# Tuning a nanobody against a Methanoregula protein

The target is a putative transcriptional regulator from Methanoregula.

Target sequence: MREEEIFGRMLQEERKAKNISQEKLAKLAGLDRTFISLIENGKRSPTFSTILKICSSLDIAPSELFSIYEKKDPDYRIRKGGKQ

Starting nanobody, numbered sequentially like the target: QVQLQESGGGLVQPGGSLRLSCAASGRISSILVMGWFRQAPGKGREFVASINFILDRTDYTDSVKGRFTISRDNAKNTMYLQMNNLKPEDTATYYCARVRGWSGPFEVEDAVHWGQGTQVTVSS

Predicted structure:
């Protein structure tokens, strides 16, 4: 799976869970709604700066967002830690 | 959790000045954007000003532009609202808030933590 497709789907799910429209998220983040749509559809890779703006707008720590991403990307492995 | 405490309100004559303070405590590392909102008697709460702590970008509602200045003291986790040339229509309870987002202006629903409020009364 492409990382952009996994991230985009994850972002859409997290945004919808908070009842925030693409338009509202774009306004809060200072981005275009079309840009949010492209990211969510896996057609654009966000910069680190864009990810931070999105995290602030969703009121979620960047560390938590990436924790969710790691659970959804089957090719990603946490290098440290024990069995749960 | 974030705790917010306003101070600096009072009674002032038209044309006068006041400086509001908002002290933040608790999990202050989660604070990226802070703002001031106000509620006049019989009206809803409305956005006044915001500051982005990373960029020092400020945003203001039109009716206060040129008269109010929002600022911060990074060392004390304190935000300020300098209010100059005060008018009777500025009379309200002023609230500081931590706001979700990156750029303003913001709406009441964007605030995630609120202070208790401080009264500002502009009267001759």
């Amino acid at each position: 799976m492409r990382e952009e497709e996994i991230f985009g789907r994850m972002l859409q799910e997290e945004r919808k869970a908070k009842n925030i429209s693409q338009e509202k998220l774009a306004k809060l983040a200072g981005l275009d709604r079309t840009f949010i749509s492209l990211i969510e559809n896996g057609k654009r890779s966000p910069t680190f700066s864009t990810i931070l703006k999105i995290c602030s707008s969703l009121d979620i720590a960047p560390s938590e967002l990436f924790s969710i991403y790691e659970k959804k990307d089957p090719d990603y492995r946490i290098r440290k830690g024990g069995k749960q | 959790q974030v705790q917010l405490q306003e101070s600096g309100g009072g009674l002032v004559q038209p044309g006068g000045s006041l400086r509001l303070s908002c002290a933040a405590s608790g999990r202050i590392s989660s604070i990226l954007v802070m703002g001031w909102f106000r509620q006049a008697p019989g009206k809803g709460r409305e956005f006044v000003a915001s500051i982005n702590f990373i960029l020092d970008r400020t945003d203001y509602t039109d009716s206060v532009k040129g008269r109010f200045t929002i600022s911060r003291d990074n060392a004390k986790n304190t935000m300020y609202l300098q209010m100059n040339n005060l008018k009777p229509e500025d009379t309200a309870t002023y609230y500081c808030a931590r706001v979700r987002g990156w750029s303003g202006p913001f709406e009441v629903e964007d605030a995630v933590h609120w202070g208790q409020g401080t009264q500002v009364t502009v009267s001759s």

Nothing here has been measured: every structure and every effect on binding is a computed prediction.

## The CDR3 backbone and its neighbors

The binder's Ser103, in CDR3, makes a backbone-to-backbone hydrogen bond with the target's Leu28. Does a Ser103Trp variant hold on as well as the starting design, our first baseline? No, it is predicted to hold less well. Tryptophan keeps the bond and rests against target Gly30, but binder Asp110 loses contact with Leu28. The bulky ring may disturb how the loop sits.

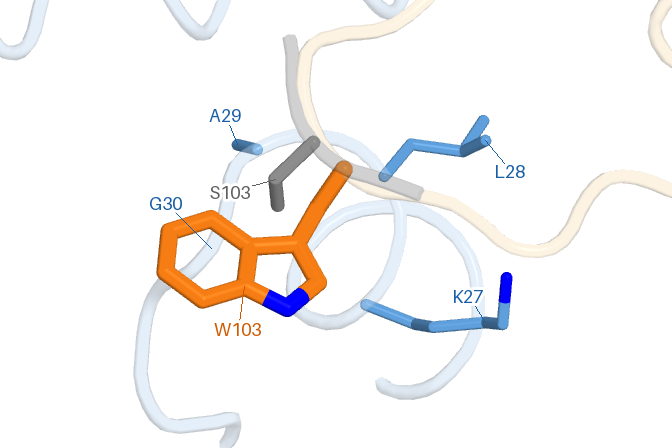
Ser103Trp near target Leu28 and Gly30, with the old side chain gray, the new one orange and target residues blue. Each close-up shows one of several predicted models, with close polar atoms joined by dashes; only those that persist from model to model count as bonds in the text.

Binder Gly101 hydrogen-bonds through its backbone to target Ser56. Would Gly101Ala bind better or worse than the baseline? Far worse, by prediction. No reliable binding pose emerges, suggesting that even a methyl group is hard to fit here.

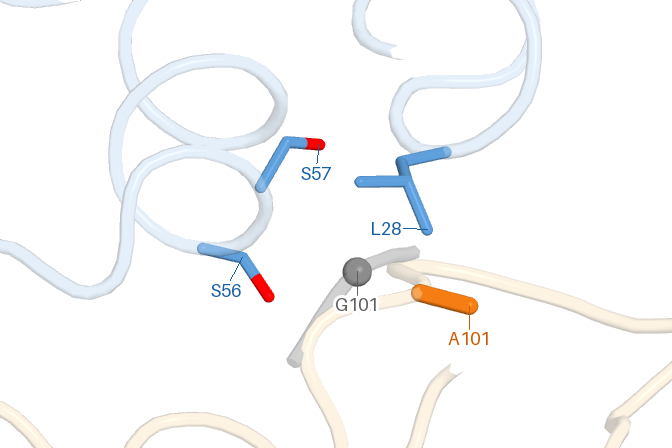
Gly101Ala beside target Leu28, Ser56 and Ser57.

Binder Leu32, in CDR1, grazes the same target Ser56 that Gly101 bonds to. What does Leu32Ile + Gly101Asp do to affinity? It sharply reduces the predicted affinity. The complex has no dependable arrangement. The alanine result casts suspicion on the aspartate, but this pair cannot separate the two substitutions.

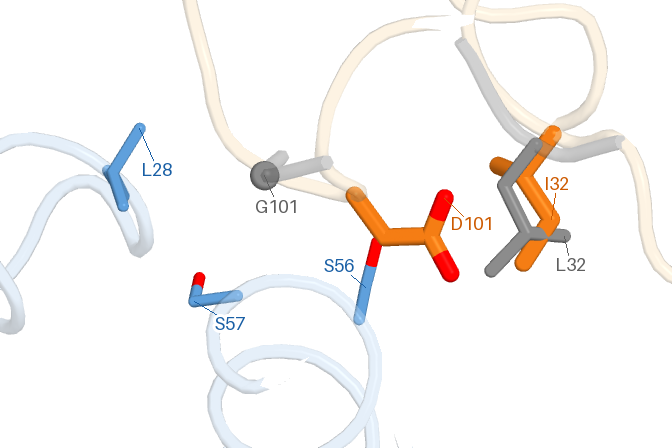
Leu32Ile + Gly101Asp laid onto the baseline pose, near target Leu28, Ser56 and Ser57.

Does Gly101Gln, again replacing the binder's link to target Ser56, hurt binding? Yes, it is predicted to. The binder shifts, and glutamine only brushes target Leu28 and Ser56. In CDR1, binder Arg27 gains a salt bridge to target Glu64, while binder Ser30 and Leu32 settle against target Ala61 and Ser56, respectively. Meanwhile, binder Ser103 and Phe106 let go of target Leu28, and binder Arg100 leaves target Asp59. Making room for glutamine apparently costs more than the new contacts repay.

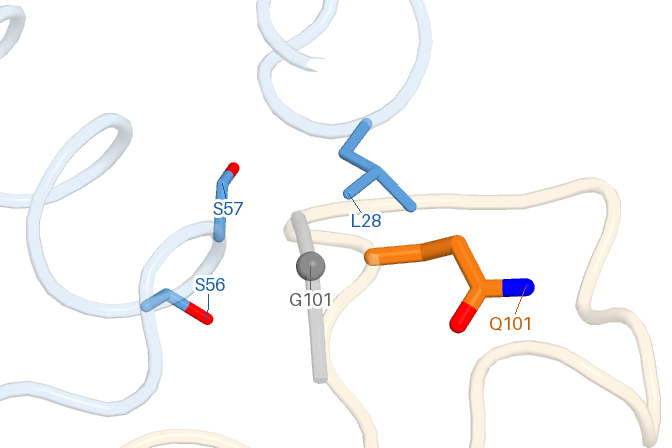
Gly101Gln with target Leu28, Ser56 and Ser57.

With Gly101Pro at that same Ser56 contact, does the binder grip the target more tightly or more loosely? Much more loosely, the prediction says, with no credible pose. Proline has no backbone NH to donate and restricts backbone angles, and either could spoil the fit.

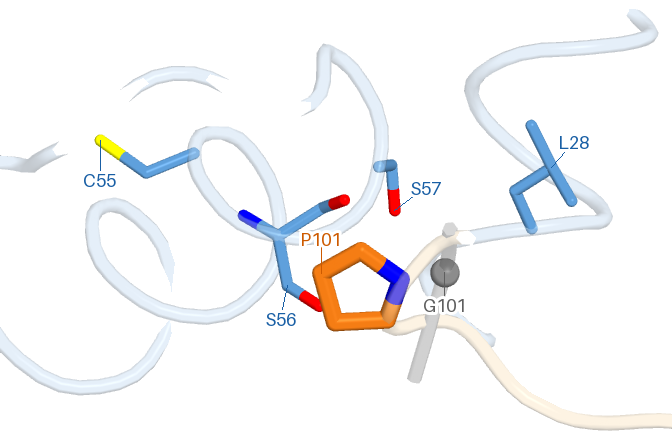
Gly101Pro laid onto the baseline pose, near target Leu28, Ser56 and Ser57.

Binder Val112, in CDR3, lies against target Asp59, while binder Leu32 skims target Ser56. Does Leu32Ile + Val112Asp hold on as well as before? No, its predicted hold is far weaker, and its placement is uncertain. Repulsion between the new aspartate and Asp59 is plausible, though neither substitution is tested alone.

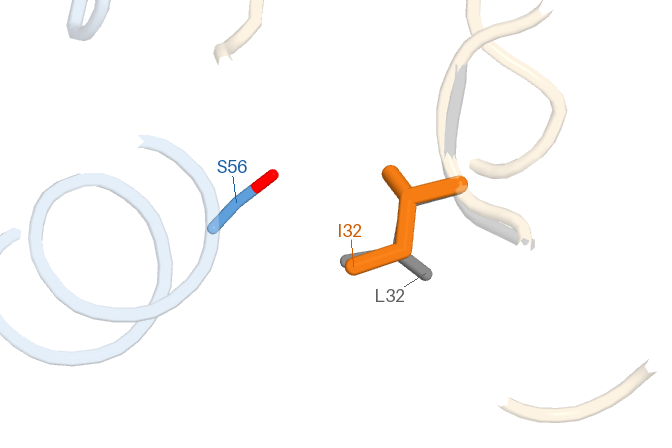
Leu32Ile, from Leu32Ile + Val112Asp, laid onto the baseline pose beside target Ser56.

Back at binder Ser103, with its backbone bond to target Leu28, would Ser103Val bind better or worse? Better, by prediction, and it becomes the baseline. The bond persists, and binder Arg100 comes off target Asp59 and now lies against target Ile20. Valine adds no contact that explains the gain, though its compact, branched side chain may steady the backbone.

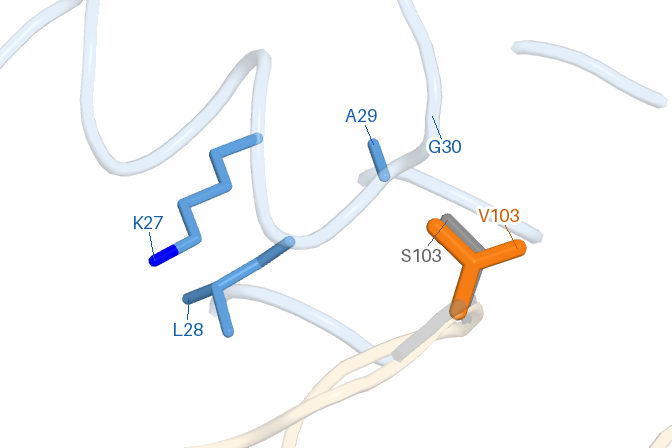
Ser103Val beside target Leu28, Ala29 and Gly30.

## CDR3 side chains around the target's Lys24 and Leu28

Binder Arg100 rests on target Ile20, and binder Asp110 forms a salt bridge with target Lys24 while touching Leu28. What does Arg100Thr + Asp110Asn do to affinity? Computed affinity falls steeply, and no trustworthy pose remains. Threonine lacks arginine's reach and asparagine lacks aspartate's charge, so either could be responsible.

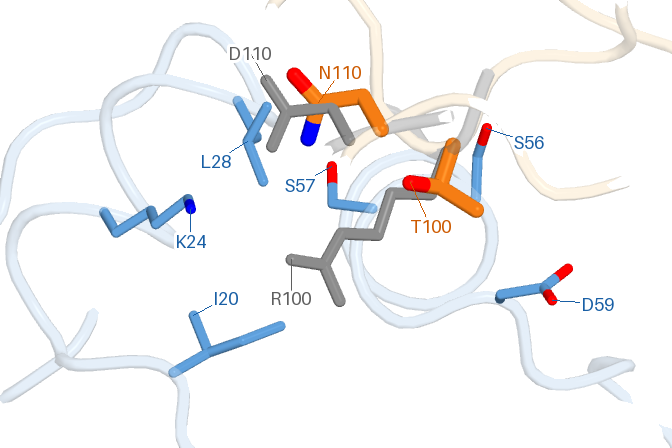
Arg100Thr + Asp110Asn among target Ile20, Lys24, Leu28 and Asp59.

Binder Val103 now supplies a backbone bond to target Leu28. Does Val103Gln hurt binding? Yes, predicted binding weakens. Like tryptophan, glutamine keeps the bond and reaches target Gly30, so that extra contact is evidently not enough. A long, flexible side chain may support the loop less well than valine.

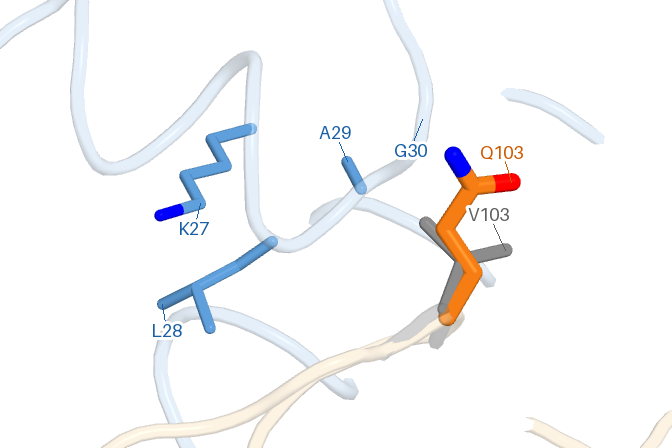
Val103Gln beside target Leu28, Ala29 and Gly30.

Binder Gly101 still bonds to target Ser56. Does Gly101Asp alone bind more tightly or more loosely than the baseline? Far more loosely, in the prediction, with no convincing pose. The aspartate therefore needs no help from Leu32Ile to disrupt the complex, probably because side chains fit poorly here.

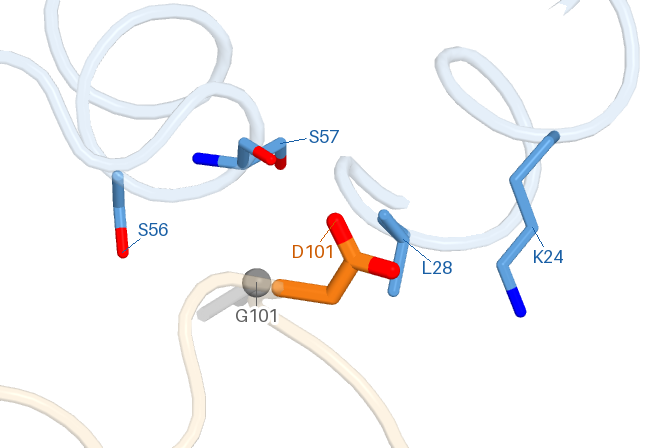
Gly101Asp laid onto the baseline pose, near target Leu28, Ser56 and Ser57.

Binder Asp110 pairs with target Lys24 and touches Leu28. Does Asp110His hold on as well as before? No, it is expected to hold far less well, and the binder cannot be placed reliably. Histidine removes the negative charge and adds bulk. Together with the asparagine-containing pair, this suggests that the salt bridge matters.

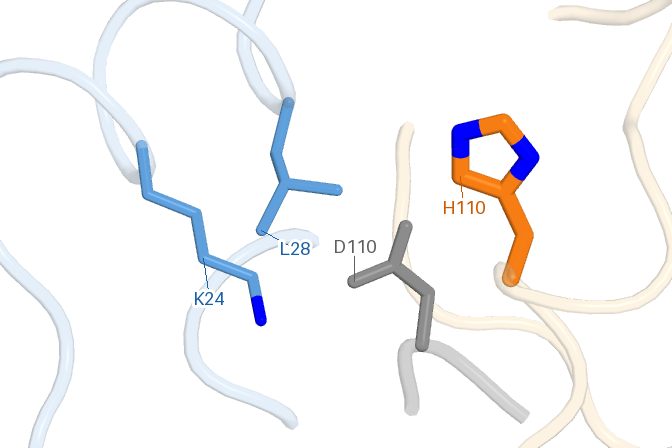
Asp110His with target Lys24 and Leu28.

Binder Trp102 bonds to the backbone of target Leu28 and lies against Ala29 and Lys53. Would Trp102Tyr bind better or worse? Worse, as modelled. Tyrosine keeps these contacts, and binder Glu109 regains a salt bridge to target Lys24 that it had in the starting design. The contacts thus don't explain the loss, although tryptophan's larger ring may cover this patch better.

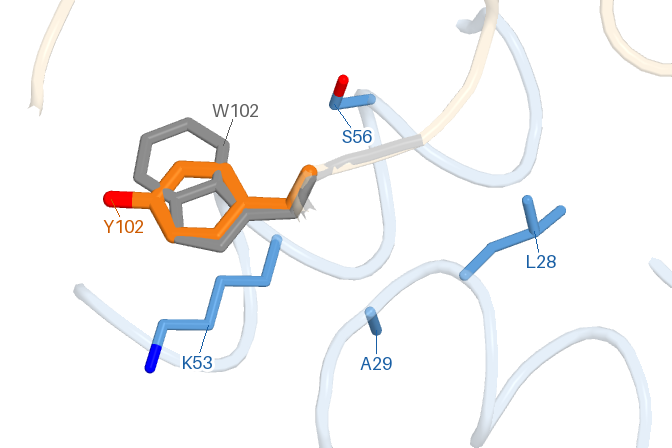
Trp102Tyr against target Leu28, Ala29 and Lys53.

In the baseline, binder Glu109 makes only slight contact with target Lys24. What does Glu109Leu do to affinity? It lowers the predicted affinity. Leucine finds no lasting partner, and binder Arg100 moves from target Ile20 to Asp59. Even a loosely engaged glutamate may help by attracting the lysine from a distance.

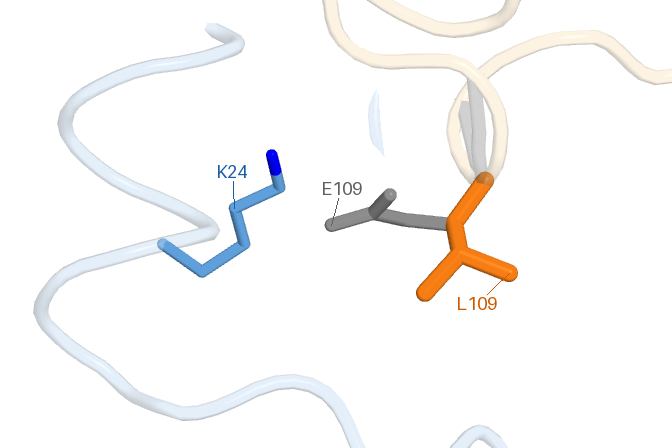
Glu109Leu near target Lys24.

Does Gly101Met, at the binder's backbone contact with target Ser56, hurt binding? Yes, severely, according to the prediction, which gives no dependable pose. A flexible, nonpolar side chain is no remedy, so the site probably needs glycine's small size or backbone freedom.

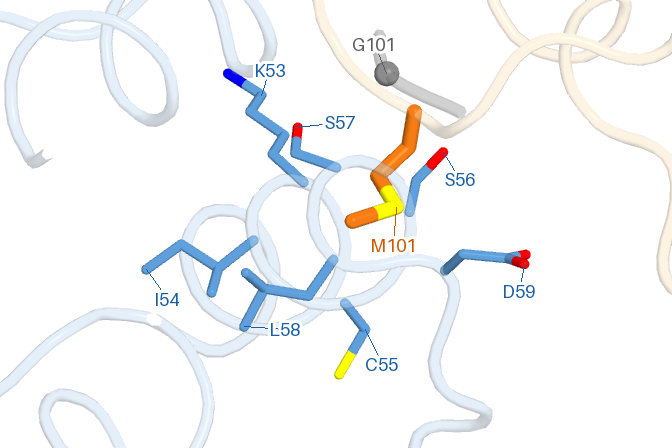
Gly101Met laid onto the baseline pose, beside the target stretch from Lys53 to Asp59.

Binder Pro105 grazes target Lys27, while binder Glu107 forms salt bridges with target Lys24 and Lys27. Does Pro105Ser + Glu107Ser bind more tightly or more loosely? Much more loosely, by prediction. Ser105 still grazes Lys27, Ser107 merely brushes Lys24, and binder Arg100 picks up target Asp59. The lost salt bridges are the likely cause, but removing proline may also loosen the loop.

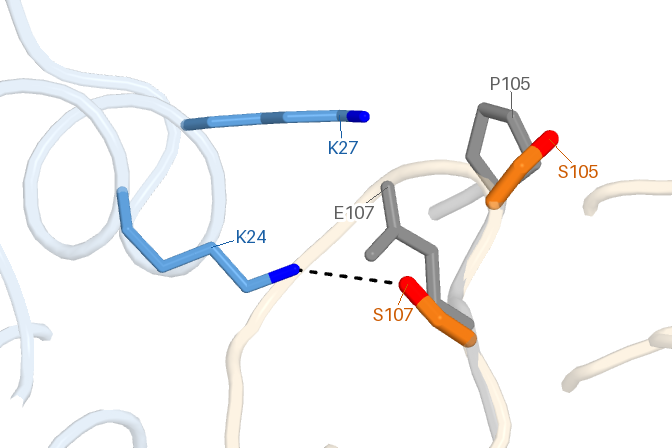
Pro105Ser + Glu107Ser near target Lys24 and Lys27.

## Around the target's Lys53, Ser56 and Gly30

Binder Leu55, in CDR2, has no consistent contact with the target. Does Leu55Glu hold on as well as before? Yes, it is predicted to hold even better, and it becomes the baseline. Glutamate lightly touches target Lys53, binder Val103 now meets target Gly30, and binder Arg100 trades target Ile20 for Asp59. Attraction to Lys53 may explain the gain, though no salt bridge appears.

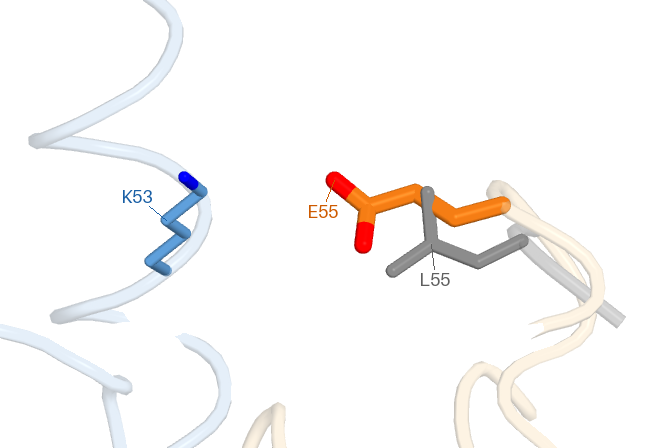
Leu55Glu near target Lys53.

Binder Arg100 now rests on target Asp59. Would Arg100Lys bind better or worse? Neither: predicted binding is about the same, and arginine stays. Lysine touches both Asp59 and Leu28 on the target, suggesting that either long, positive side chain will serve.

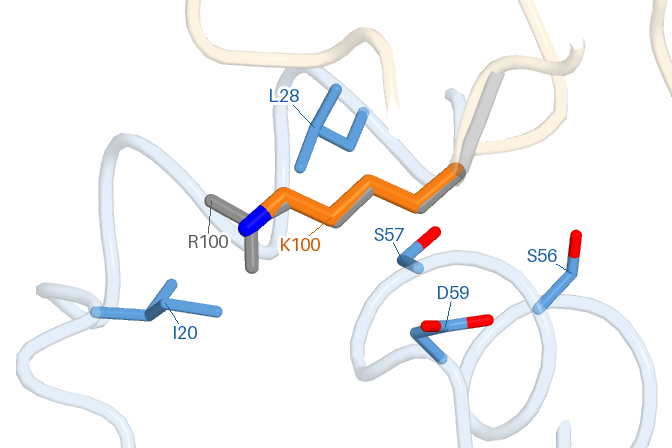
Arg100Lys with target Leu28 and Asp59.

Binder Val103 bonds to the backbone of target Leu28 and touches Gly30. What does the reversion Val103Ser do to affinity? It reduces the computed affinity. Serine keeps the bond but loses Gly30. Since tryptophan and glutamine also reached Gly30 and still lost ground, valine's advantage probably lies in its shape.

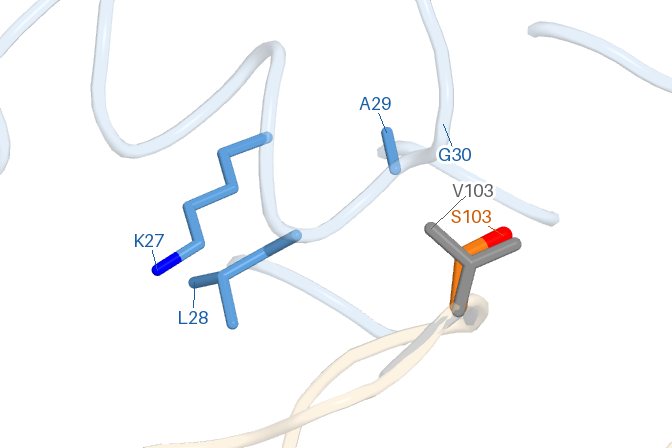
Val103Ser beside target Leu28 and Gly30.

In CDR1, binder Ile28 has no stable contact with the target, and binder Leu32 just reaches target Ser56. Does Ile28Thr + Leu32Ile hurt binding? No, it is predicted to help, and both substitutions are kept. Thr28 still has no regular partner, while Ile32 sits more closely against Ser56. That fit may help, but the credit cannot be divided. The result also hints that Val112Asp drove its earlier pairing's loss.

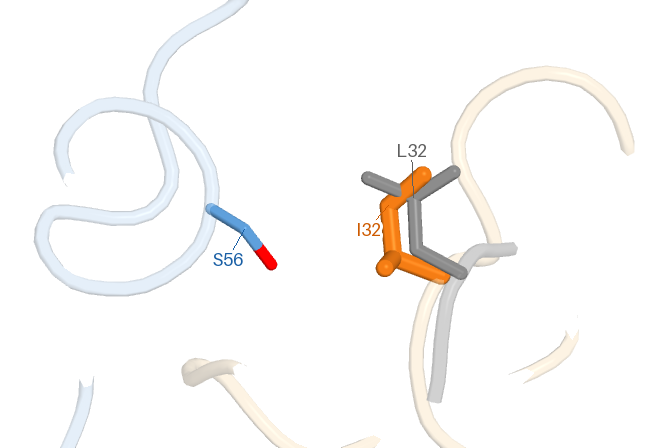
Leu32Ile, from Ile28Thr + Leu32Ile, beside target Ser56.

## What this target wants

The best design carries Ile28Thr + Leu32Ile + Leu55Glu + Ser103Val. It is predicted to bind far better than the starting nanobody, with a confidently modelled interface.

Final sequence: QVQLQESGGGLVQPGGSLRLSCAASGRTSSIIVMGWFRQAPGKGREFVASINFIEDRTDYTDSVKGRFTISRDNAKNTMYLQMNNLKPEDTATYYCARVRGWVGPFEVEDAVHWGQGTQVTVSS

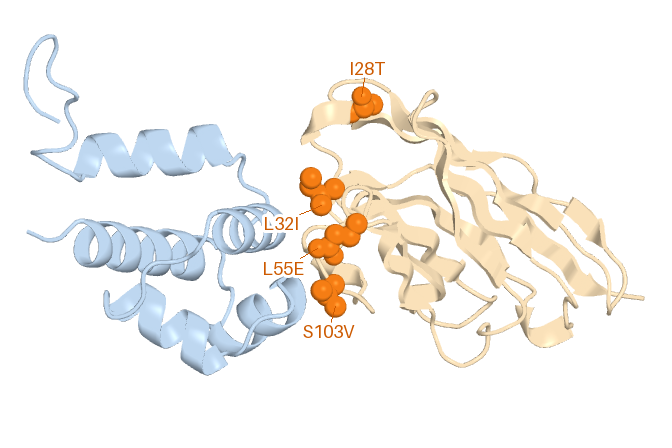
The final complex, with the target pale blue, the binder pale orange and the side chains that differ from the start as orange spheres.

The predictions favor a CDR3 whose backbone bonds directly to the target, with binder position 101 meeting target Ser56 and positions 102 and 103 meeting target Leu28. They favor glycine at 101, tryptophan at 102 to cover target Ala29, Leu52, Lys53 and Ser56, and compact, branched valine at 103. Binder Phe106 also packs against target Leu28, though it was never varied.

They also favor matched charges. Binder Glu107, Glu109 and Asp110 pair with target Lys24, Glu107 also reaches target Lys27, and binder Glu55 suits the neighborhood of target Lys53. Target Asp59 is met by the binder's untested Arg98, by Val112, and by arginine or lysine at 100. In CDR1, Thr28 and Ile32 are favored as a pair.

The modelled results argue against any side chain at binder position 101, a smaller ring at 102, serine or long side chains at 103, and stripping away the acids that face the target's lysines. Less certainly, they argue against placing an acid beside target Asp59.